# Designing an antibody Fv against DNA polymerase III subunit chi

The target is DNA polymerase III subunit chi from Idiomarina.

Target sequence: MPSATFFLVQTTDEDEKNNLICDKIADLFRQYRKLLVVCEDQQQAELFDELLWQRPADGFIPHALVGEALPNGAPVTLSWRQSEQQPRTGMALFNLASQVPEIAQRSQHIFDLVPAPEDEKAVARERYKHYRARGCQMRTEPLTAKHN

Starting Fv, numbered sequentially along each chain: VH: EVQLQESGPSLVKPSQTLSLTCSVTGDSVTRRIWSWIRKFPGNKLEYMGYINLSGGTLYHPSLKSRISITRDTSKNQYYLQLNSVTTEDTATYYCASLSRGVWGAGTTVTVSS VL: DIVLTQSPATLSVTPGDSVSLSCRASQSIILGLHWYQQKSHESPRLLIKYANMLMSGIPSRFSGSGSGTDFTLSINSVETEDFGMYFCQQVYTHLITFGGGTKLEIK

This is the structural model for those sequences.
């Protein structure tokens, strides 16, 4: 059965949120070894591409933008909603975008966010319904800096 | 397309301060980690340090007492200062975004009396 | 500091030969190795990220392999444009280090 886990964002500080996302990307990479991160747009993907060089400070996270290297891409691959590059299958999916990406239909392990602003929570509820309607096993937990 | 261009003096006297500028086009100086690297005669490369998105810096330990990397967001430039130079600082100096694999063409600085 | 040792220091070949360049790390860096080419009077050119990820625009005759401490850059059928310096870079730690380089020259 596919799974979908939502991480509850408990901060409104954008920098703190991005740091927690970097920490979670590292946790998911360590667990699944192949992670696709789908950002809202190219600008967000490029931001995380840069941030992951320094956060987490004590981790090595091999990462690249989708399409940046030819044969297999990086273990952590950063893409975005409207990218024309086709991502690899067989990766865990961390969705940062407002809409469920098409690749999610072929993803075994899906991760997503519940954002702090109320209007964005309503959009996240639609993504939750989408995963549930597919028969995903649903989980929710707080977005934290440490893996339990 | 990101482009980097180093500029500054080609000759500096011992004990003076070496000051170089990197001009960034096609990207923002606040959106990336920006590095300085030098290549000595004999082709040895040394990573000198960086300035990151928040303005934080990291310096090679052997240079820490005399190096400074700064930036000017309004000019979209970042800078290298290396104090108290000796002839051992003669090298080609590069600015770079290592995450993007983009380097400037390099500028050769000779330290000589 | 992580020391990268490249060998040989110089490799003399005829165009059409296939070659392998070595980079050894003083400790495991997993896949944290990049390869660069630098021709005379040019900027370094990134060929390969993370040991084996060939960059877009780099000819397919270049390939990388290895993990841990031992890494290889391979060039199948060297062309005249390939002569120059090759160096490795570790990105496993924030204090980046480079190998001493291998000069690829015409025999």
């Amino acid at each position: 059965m596919p799974s979908a886990t939502f991480f509850l964002v408990q901060t409104t500080d954008e920098d703190e949120k991005n740091n927690l996302i970097c920490d979670k990307i590292a946790d998911l990479f360590r667990q699944y070894r192949k992670l696709l991160v789908v950002c809202e747009d190219q600008q967000q993907a490029e931001l995380f591409d840069e941030l992951l060089w320094q956060r987490p400070a004590d981790g090595f996270i091999p990462h690249a933008l989708v399409g940046e290297a030819l044969p297999n891409g990086a273990p952590v691959t950063l893409s975005w909603r409207q990218s024309e590059q086709q991502p690899r299958t067989g990766m865990a999916l961390f969705n940062l975008a407002s809409q469920v990406p098409e690749i999610a239909q072929r993803s075994q392990h899906i991760f997503d966010l519940v954002p702090a602003p109320e209007d964005e929570k309503a959009v996240a509820r639609e993504r939750y319904k989408h995963y549930r309607a597919r028969g995903c096993q649903m989980r929710t937990e707080p977005l934290t800096a440490k893996h339990n | 397309e990101v482009q980097l261009q180093e500029s500054g003096p080609s000759l500096v006297k011992p004990s003076q301060t070496l000051s170089l500028t990197c001009s960034v086009t096609g990207d923002s100086v606040t959106r990336r980690i920006w590095s300085w690297i030098r290549k000595f005669p004999g082709n040895k490369l040394e990573y000198m340090g960086y300035i990151n998105l928040s303005g934080g810096t990291l310096y090679h330990p052997s240079l820490k007492s005399r190096i400074s990397i700064t930036r000017d967001t309004s000019k979209n430039q970042y800078y290298l200062q290396l104090n108290s130079v000796t002839t051992e600082d003669t090298a080609t100096y590069y600015c770079a975004s290592l995450s993007r694999g983009v380097w400037g063409a390099g500028t050769t600085v000779t330290v000589s009396s | 500091d992580i020391v990268l040792t490249q060998s040989p220091a110089t490799l003399s070949v005829t165009p059409g030969d296939s070659v392998s360049l070595s980079c050894r790390a003083s400790q495991s860096i997993i896949l944290g190795l990049h390869w660069y080419q630098q021709k005379s009077h040019e900027s370094p050119r990134l060929l390969i990220k993370y040991a084996n990820m060939l960059m877009s625009g780099i000819p397919s005759r270049f390939s990388g392999s290895g993990s841990g401490t031992d890494f290889t850059l391979s060039i199948n059928s060297v062309e005249t444009e390939d002569f120059g310096m090759y160096f490795c870079q570790q990105v496993y730690t924030h204090l980046i280090t480079f190998g001493g380089g291998t000069k690829l020259e015409i025999k």

All structures and binding outcomes here come from computation, and none has been measured.

## Around the target's Phe60, Glu50 and Glu46

The first trial, light-chain Y50R, replaces a tyrosine lying against the target's Phe60, Pro62 and His63. From what the model says, it likely diminishes binding severely. Arginine hydrogen-bonds to the His63 backbone, but the ring's packing is gone and the Fv shifts. This largely nonpolar patch probably suits a ring better than a charge.

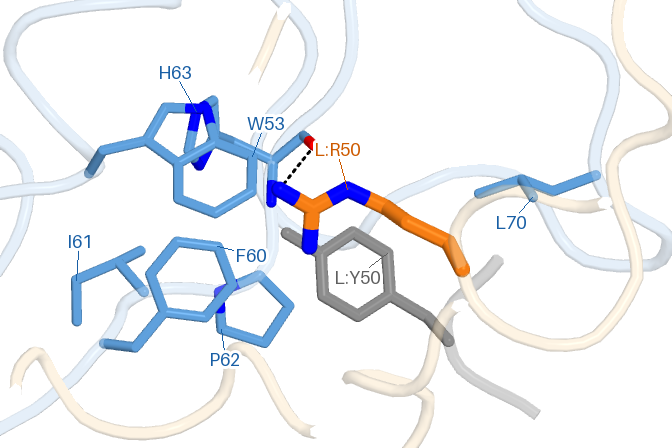
Light-chain Y50R beside the target's Phe60, Pro62 and His63, with the old side chain gray, the new one orange and target residues blue. Each close-up shows one of several predicted models, with close polar atoms joined by dashes; the text goes by what most predictions agree on, which may be fewer bonds.

Heavy-chain S99L replaces a serine that hydrogen-bonds to the target's Glu50 and touches Trp53. Predicted binding is essentially unaffected. Leucine rests against both residues, so added packing may offset the lost hydrogen bond.

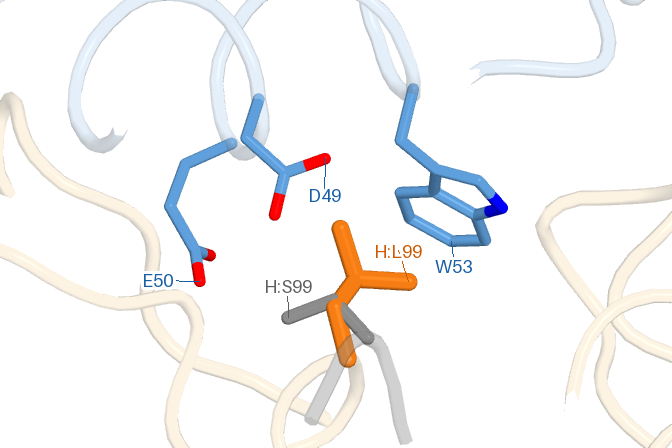
Heavy-chain S99L near the target's Glu50 and Trp53.

Heavy-chain R31Q changes an arginine that forms a salt bridge with the target's Glu46. This binder is predicted to underperform the running best, still the starting design. Glutamine only grazes Glu50, and losing the charge pair is the likely cost.

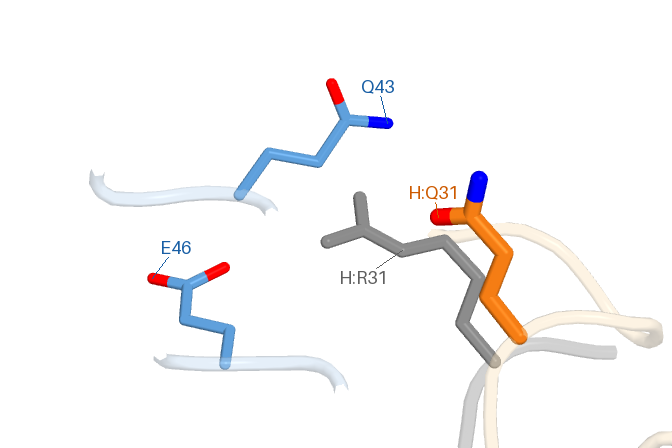
Heavy-chain R31Q near the target's Gln43 and Glu46.

Light-chain Y92W enlarges a ring that leans on the target's Phe60. Taken on its own, it appears to disfavor binding in the model. Tryptophan reaches Gly59 as well, but light-chain Leu54 loses its backbone hydrogen bond to the target's Leu70. The extra bulk may unsettle the fit.

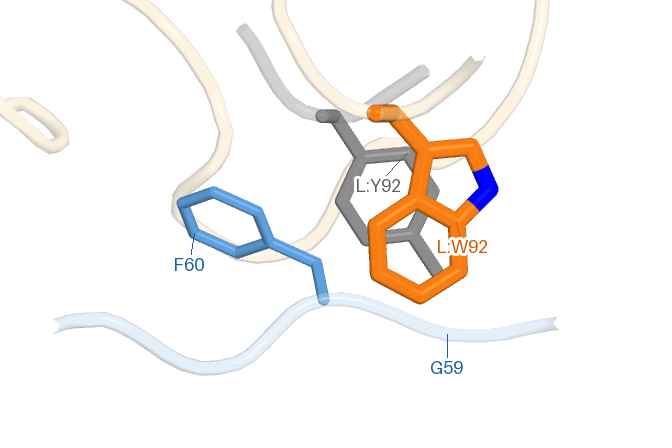
Light-chain Y92W with the target's Gly59 and Phe60.

## Around the target's Trp53, Gln54 and Pro62

Light-chain V91P replaces a valine nestled against the target's Trp53. The model suggests that binding falls sharply. Proline touches Phe60 instead, and light-chain Tyr50 loses contact with the target's His63. Proline's constrained backbone may reshape the loop, pulling this position away from Trp53.

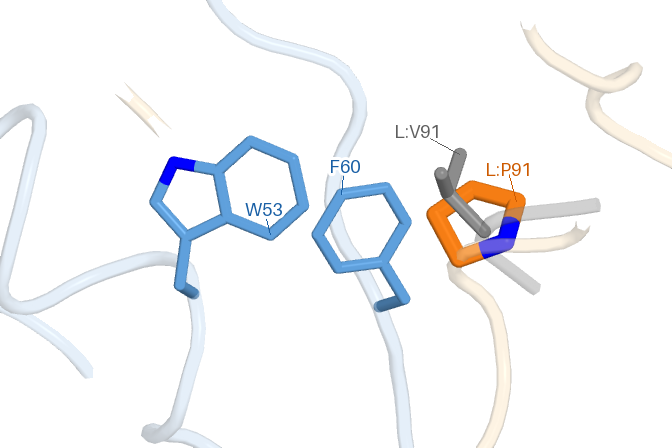
Light-chain V91P with the target's Trp53 and Phe60.

Heavy-chain L53I moves the branch in a side chain resting on the target's Glu50. Here, predicted binding holds about level. Isoleucine keeps that contact. Elsewhere the Fv gains packing against the target's Trp53 and loses hydrogen bonds to Gln54, which may roughly cancel.

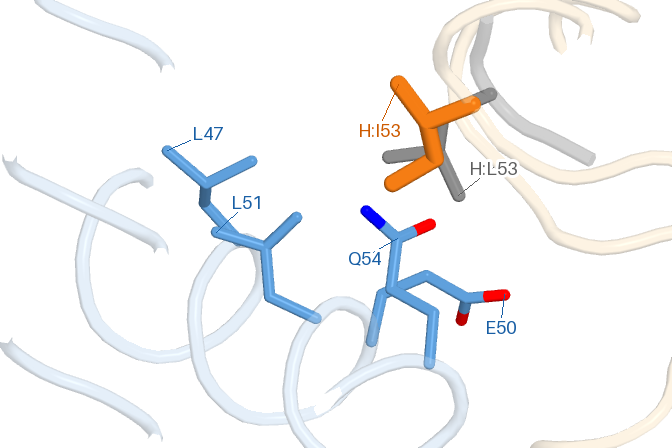
Heavy-chain L53I near the target's Glu50 and Gln54.

Light-chain L31F alters a leucine that just brushes the target's Phe60. The resulting binder is expected to match the running best. Phenylalanine settles against Phe60 and Pro62, so more contact does not necessarily bring a gain.

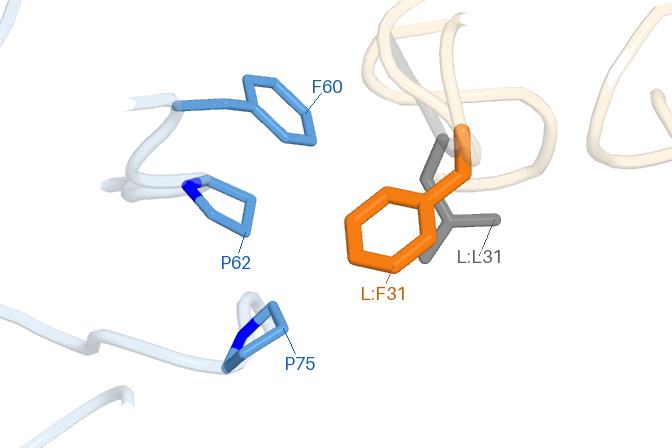
Light-chain L31F with the target's Phe60, Pro62 and Pro75.

Heavy-chain S99N puts an amide in place of the serine contacting the target's Glu50 and Trp53. By itself, it appears binding-neutral in the model. Asparagine keeps those contacts and adds hydrogen bonds to Asp49, while heavy-chain Ile33 loses its packing with the target's Glu50, perhaps an even trade.

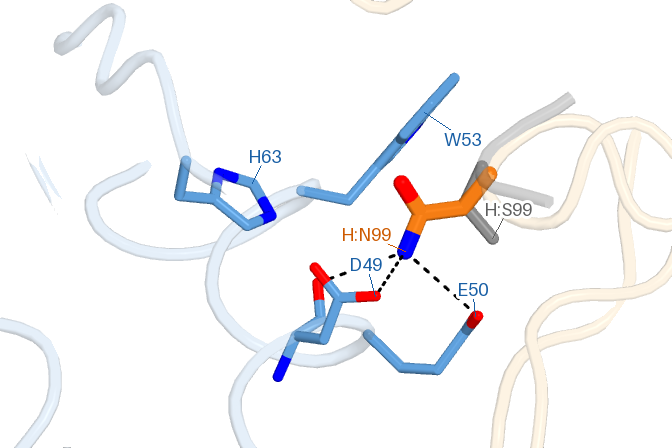
Heavy-chain S99N near the target's Asp49, Glu50 and Trp53.

Heavy-chain I33R replaces an isoleucine that sits against the target's Glu50, Trp53 and Gln54 and hydrogen-bonds to Glu50 through its backbone. The model indicates that binding likely weakens. Arginine keeps the backbone bond and the Trp53 contact but forms no salt bridge, and heavy-chain Tyr50 lets go of the target's Gln54. A compact hydrophobic group probably fills this spot better.

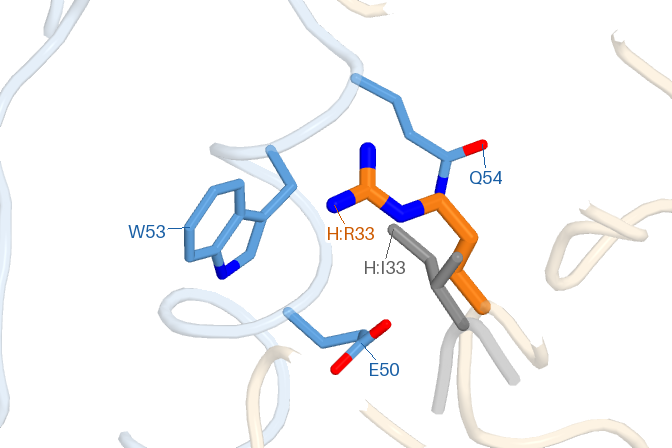
Heavy-chain I33R with the target's Glu50, Trp53 and Gln54.

Light-chain Y50F removes the hydroxyl from the ring lying on the target's Phe60, Pro62 and His63. With this change, predicted binding improves, and the design becomes the running best. Phenylalanine keeps those neighbors and also reaches Trp53. Together with Y50R, this suggests that the patch prefers a wholly nonpolar ring.

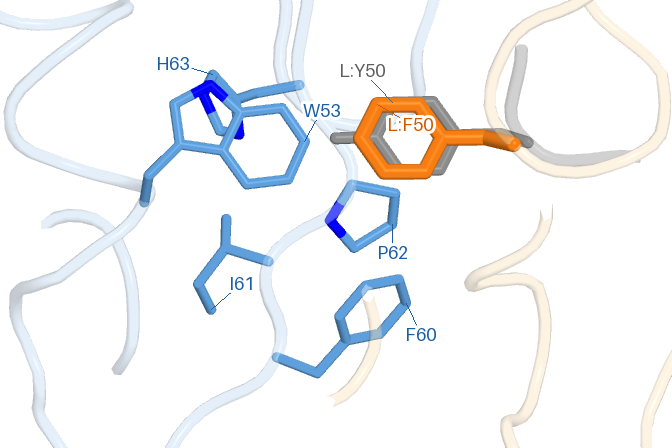
Light-chain Y50F with the target's Trp53, Phe60, Pro62 and His63.

## Along the target's Glu46, Asp49 and Glu50

Heavy-chain R32H replaces an arginine that makes salt bridges with the target's Glu46 and Glu50 and lies against the latter. The binder is predicted to outbind the running best, so the change joins Y50F. Histidine touches and hydrogen-bonds to Glu50, and heavy-chain Leu53 gains a backbone hydrogen bond to the target's Gln54. The shorter side chain may let the heavy chain seat better, outweighing the lost charge pairing.

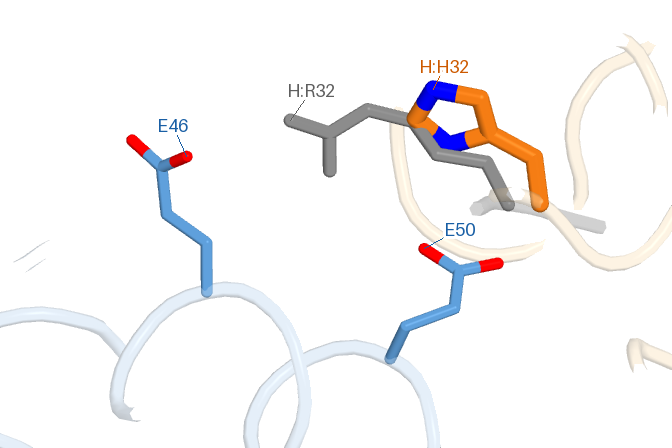
Heavy-chain R32H near the target's Glu46 and Glu50.

Heavy-chain S99N is now tried on this new background, where the serine still contacts the target's Glu50 and Trp53. This time it appears to disfavor binding in the model. Asparagine engages Asp49 and abandons the serine's partners, while light-chain His94 loses the target's Pro56 and Gly59. The difference from the earlier trial suggests that what fits here depends on the surrounding residues.

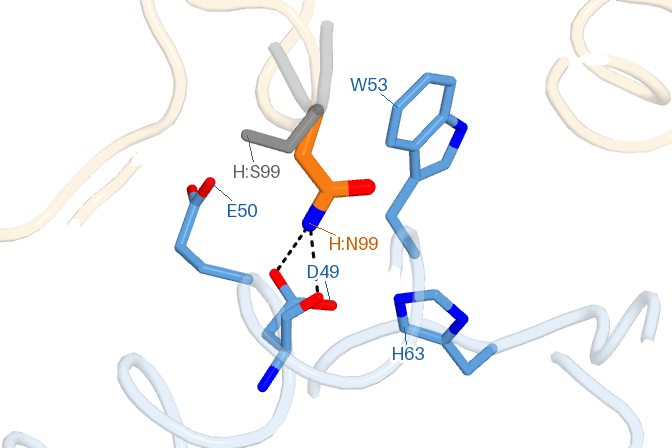
Heavy-chain S99N with the target's Asp49, Glu50 and Trp53.

## The target's Arg33 and its loop from Pro56 to Phe60

Light-chain I30D changes an isoleucine that initially touched the target's Phe60 but has no stable contact in the running best. From what the model says, it likely enhances binding, and it is carried forward with Y50F and R32H. Aspartate forms a salt bridge with the target's Arg33, apparently putting an idle position to work.

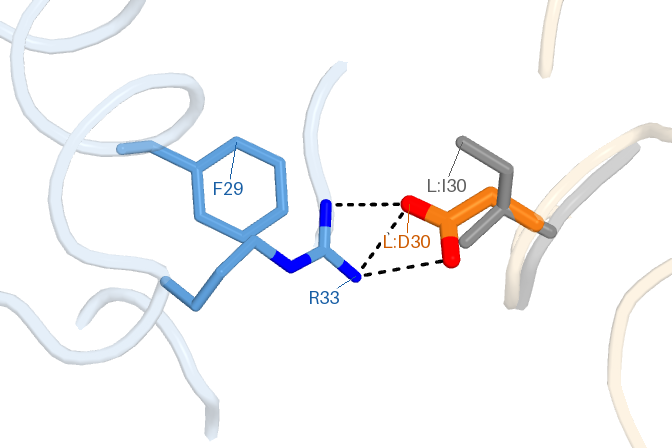
Light-chain I30D near the target's Phe29 and Arg33.

Light-chain H94V replaces a histidine that now lies against the target's Gln54, Gly59 and Phe60 and hydrogen-bonds to the Pro56 backbone. Predicted binding suffers badly. Valine touches only Ala57, and heavy-chain Leu98 loses the target's Phe60. Valine has neither a flat ring nor a side-chain hydrogen-bonding group, and this loop may need both.

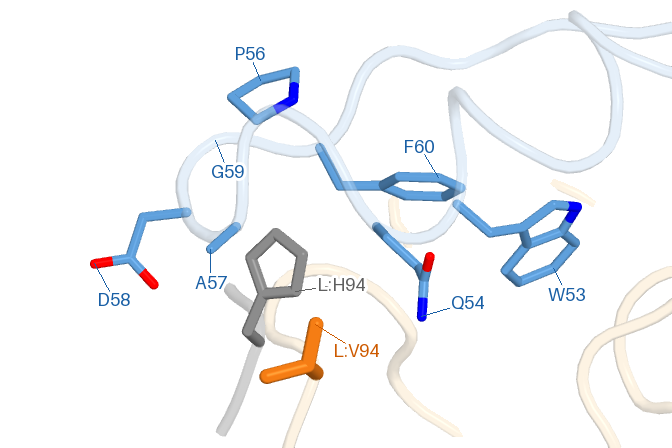
Light-chain H94V with the target's Gln54, Pro56, Ala57, Gly59 and Phe60.

## The target's Glu68, Glu50 and Pro56

Light-chain L54F enlarges a leucine that only skims the target's Glu68. This binder is expected to perform about as well as the running best. Phenylalanine makes only glancing contact with Glu68 and Leu70, probably too little to matter.

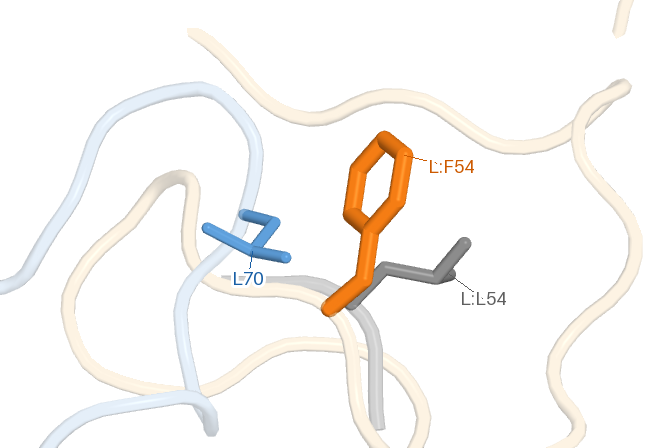
Light-chain L54F near the target's Leu70.

Heavy-chain S99K introduces a positive charge where serine meets the target's Glu50 and Trp53. Taken alone, it appears to lower predicted binding. Lysine forms salt bridges with Asp49 and Glu50, but heavy-chain Ile33 and Leu53 lose their backbone hydrogen bonds to the target, and light-chain Lys49 parts from the target's Glu68. Accommodating the long side chain may cost more than its charge earns.

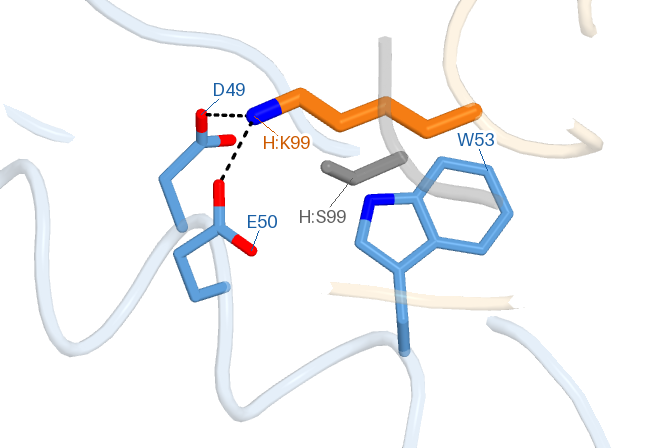
Heavy-chain S99K with the target's Asp49, Glu50 and Trp53.

Light-chain H94N substitutes an amide for the histidine ring that contacts the target's Gln54, Pro56, Gly59 and Phe60. The model points to a large loss of binding. Asparagine keeps Phe60 and hydrogen-bonds to the Ala57 backbone, but gives up the other partners. As valine also fares poorly, histidine's combination of shape and polarity probably matters.

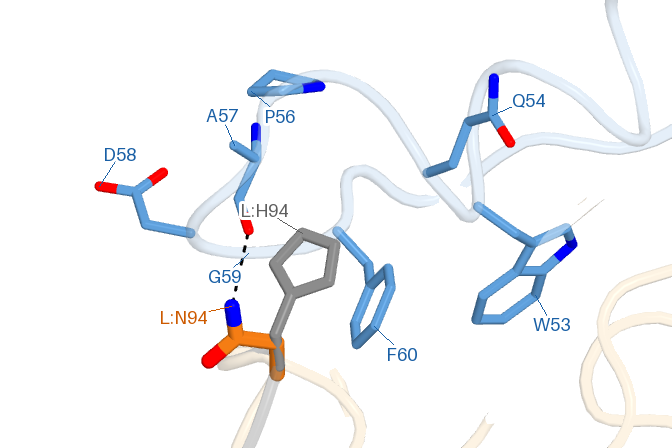
Light-chain H94N with the target's Gln54, Pro56, Ala57, Gly59 and Phe60.

## What this target wants from a binder

The best design overall carries light-chain Y50F and I30D with heavy-chain R32H. It is predicted to bind far better than the starting Fv, through a confidently modelled interface.

Final sequence: VH: EVQLQESGPSLVKPSQTLSLTCSVTGDSVTRHIWSWIRKFPGNKLEYMGYINLSGGTLYHPSLKSRISITRDTSKNQYYLQLNSVTTEDTATYYCASLSRGVWGAGTTVTVSS VL: DIVLTQSPATLSVTPGDSVSLSCRASQSIDLGLHWYQQKSHESPRLLIKFANMLMSGIPSRFSGSGSGTDFTLSINSVETEDFGMYFCQQVYTHLITFGGGTKLEIK

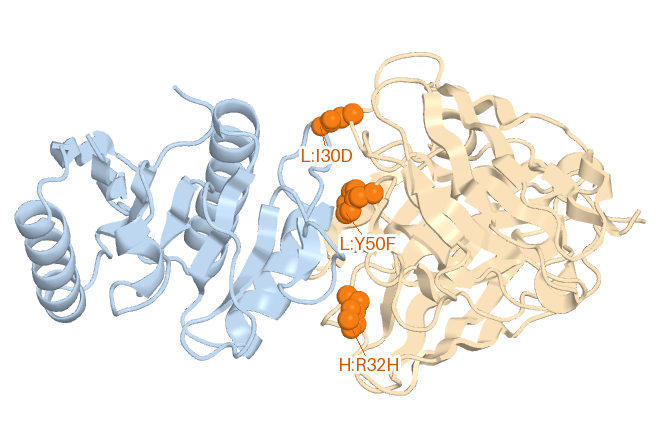
The final complex, with the target pale blue, the binder pale orange and side chains that differ from the start as orange spheres.

The predictions favor nonpolar cover over the target's Trp53, Phe60 and Pro62: phenylalanine at light-chain 50, valine at light-chain 91 and isoleucine at heavy-chain 33, supported by heavy-chain Leu98. They also strongly favor keeping light-chain His94, which combines ring packing with a hydrogen bond to the target's Pro56 backbone.

At the target's Glu50, modest hydrogen-bonding side chains do well: histidine at heavy-chain 32 and serine at heavy-chain 99, which no tested replacement beats. Charge seems most useful toward the edges, where light-chain Asp30 pairs with the target's Arg33 and light-chain Lys49 with its Glu68. Arginine is also preferred to glutamine at heavy-chain 31, although its salt bridge is absent from the final model.

The predictions argue against long, positively charged side chains at light-chain 50 and heavy-chain 33 and 99, proline at light-chain 91, and tryptophan in place of light-chain Tyr92. Larger rings at light-chain 31 and 54 bring no clear benefit. Against this target, a new contact seems worth having mainly when it leaves the central packing and backbone hydrogen bonds in place.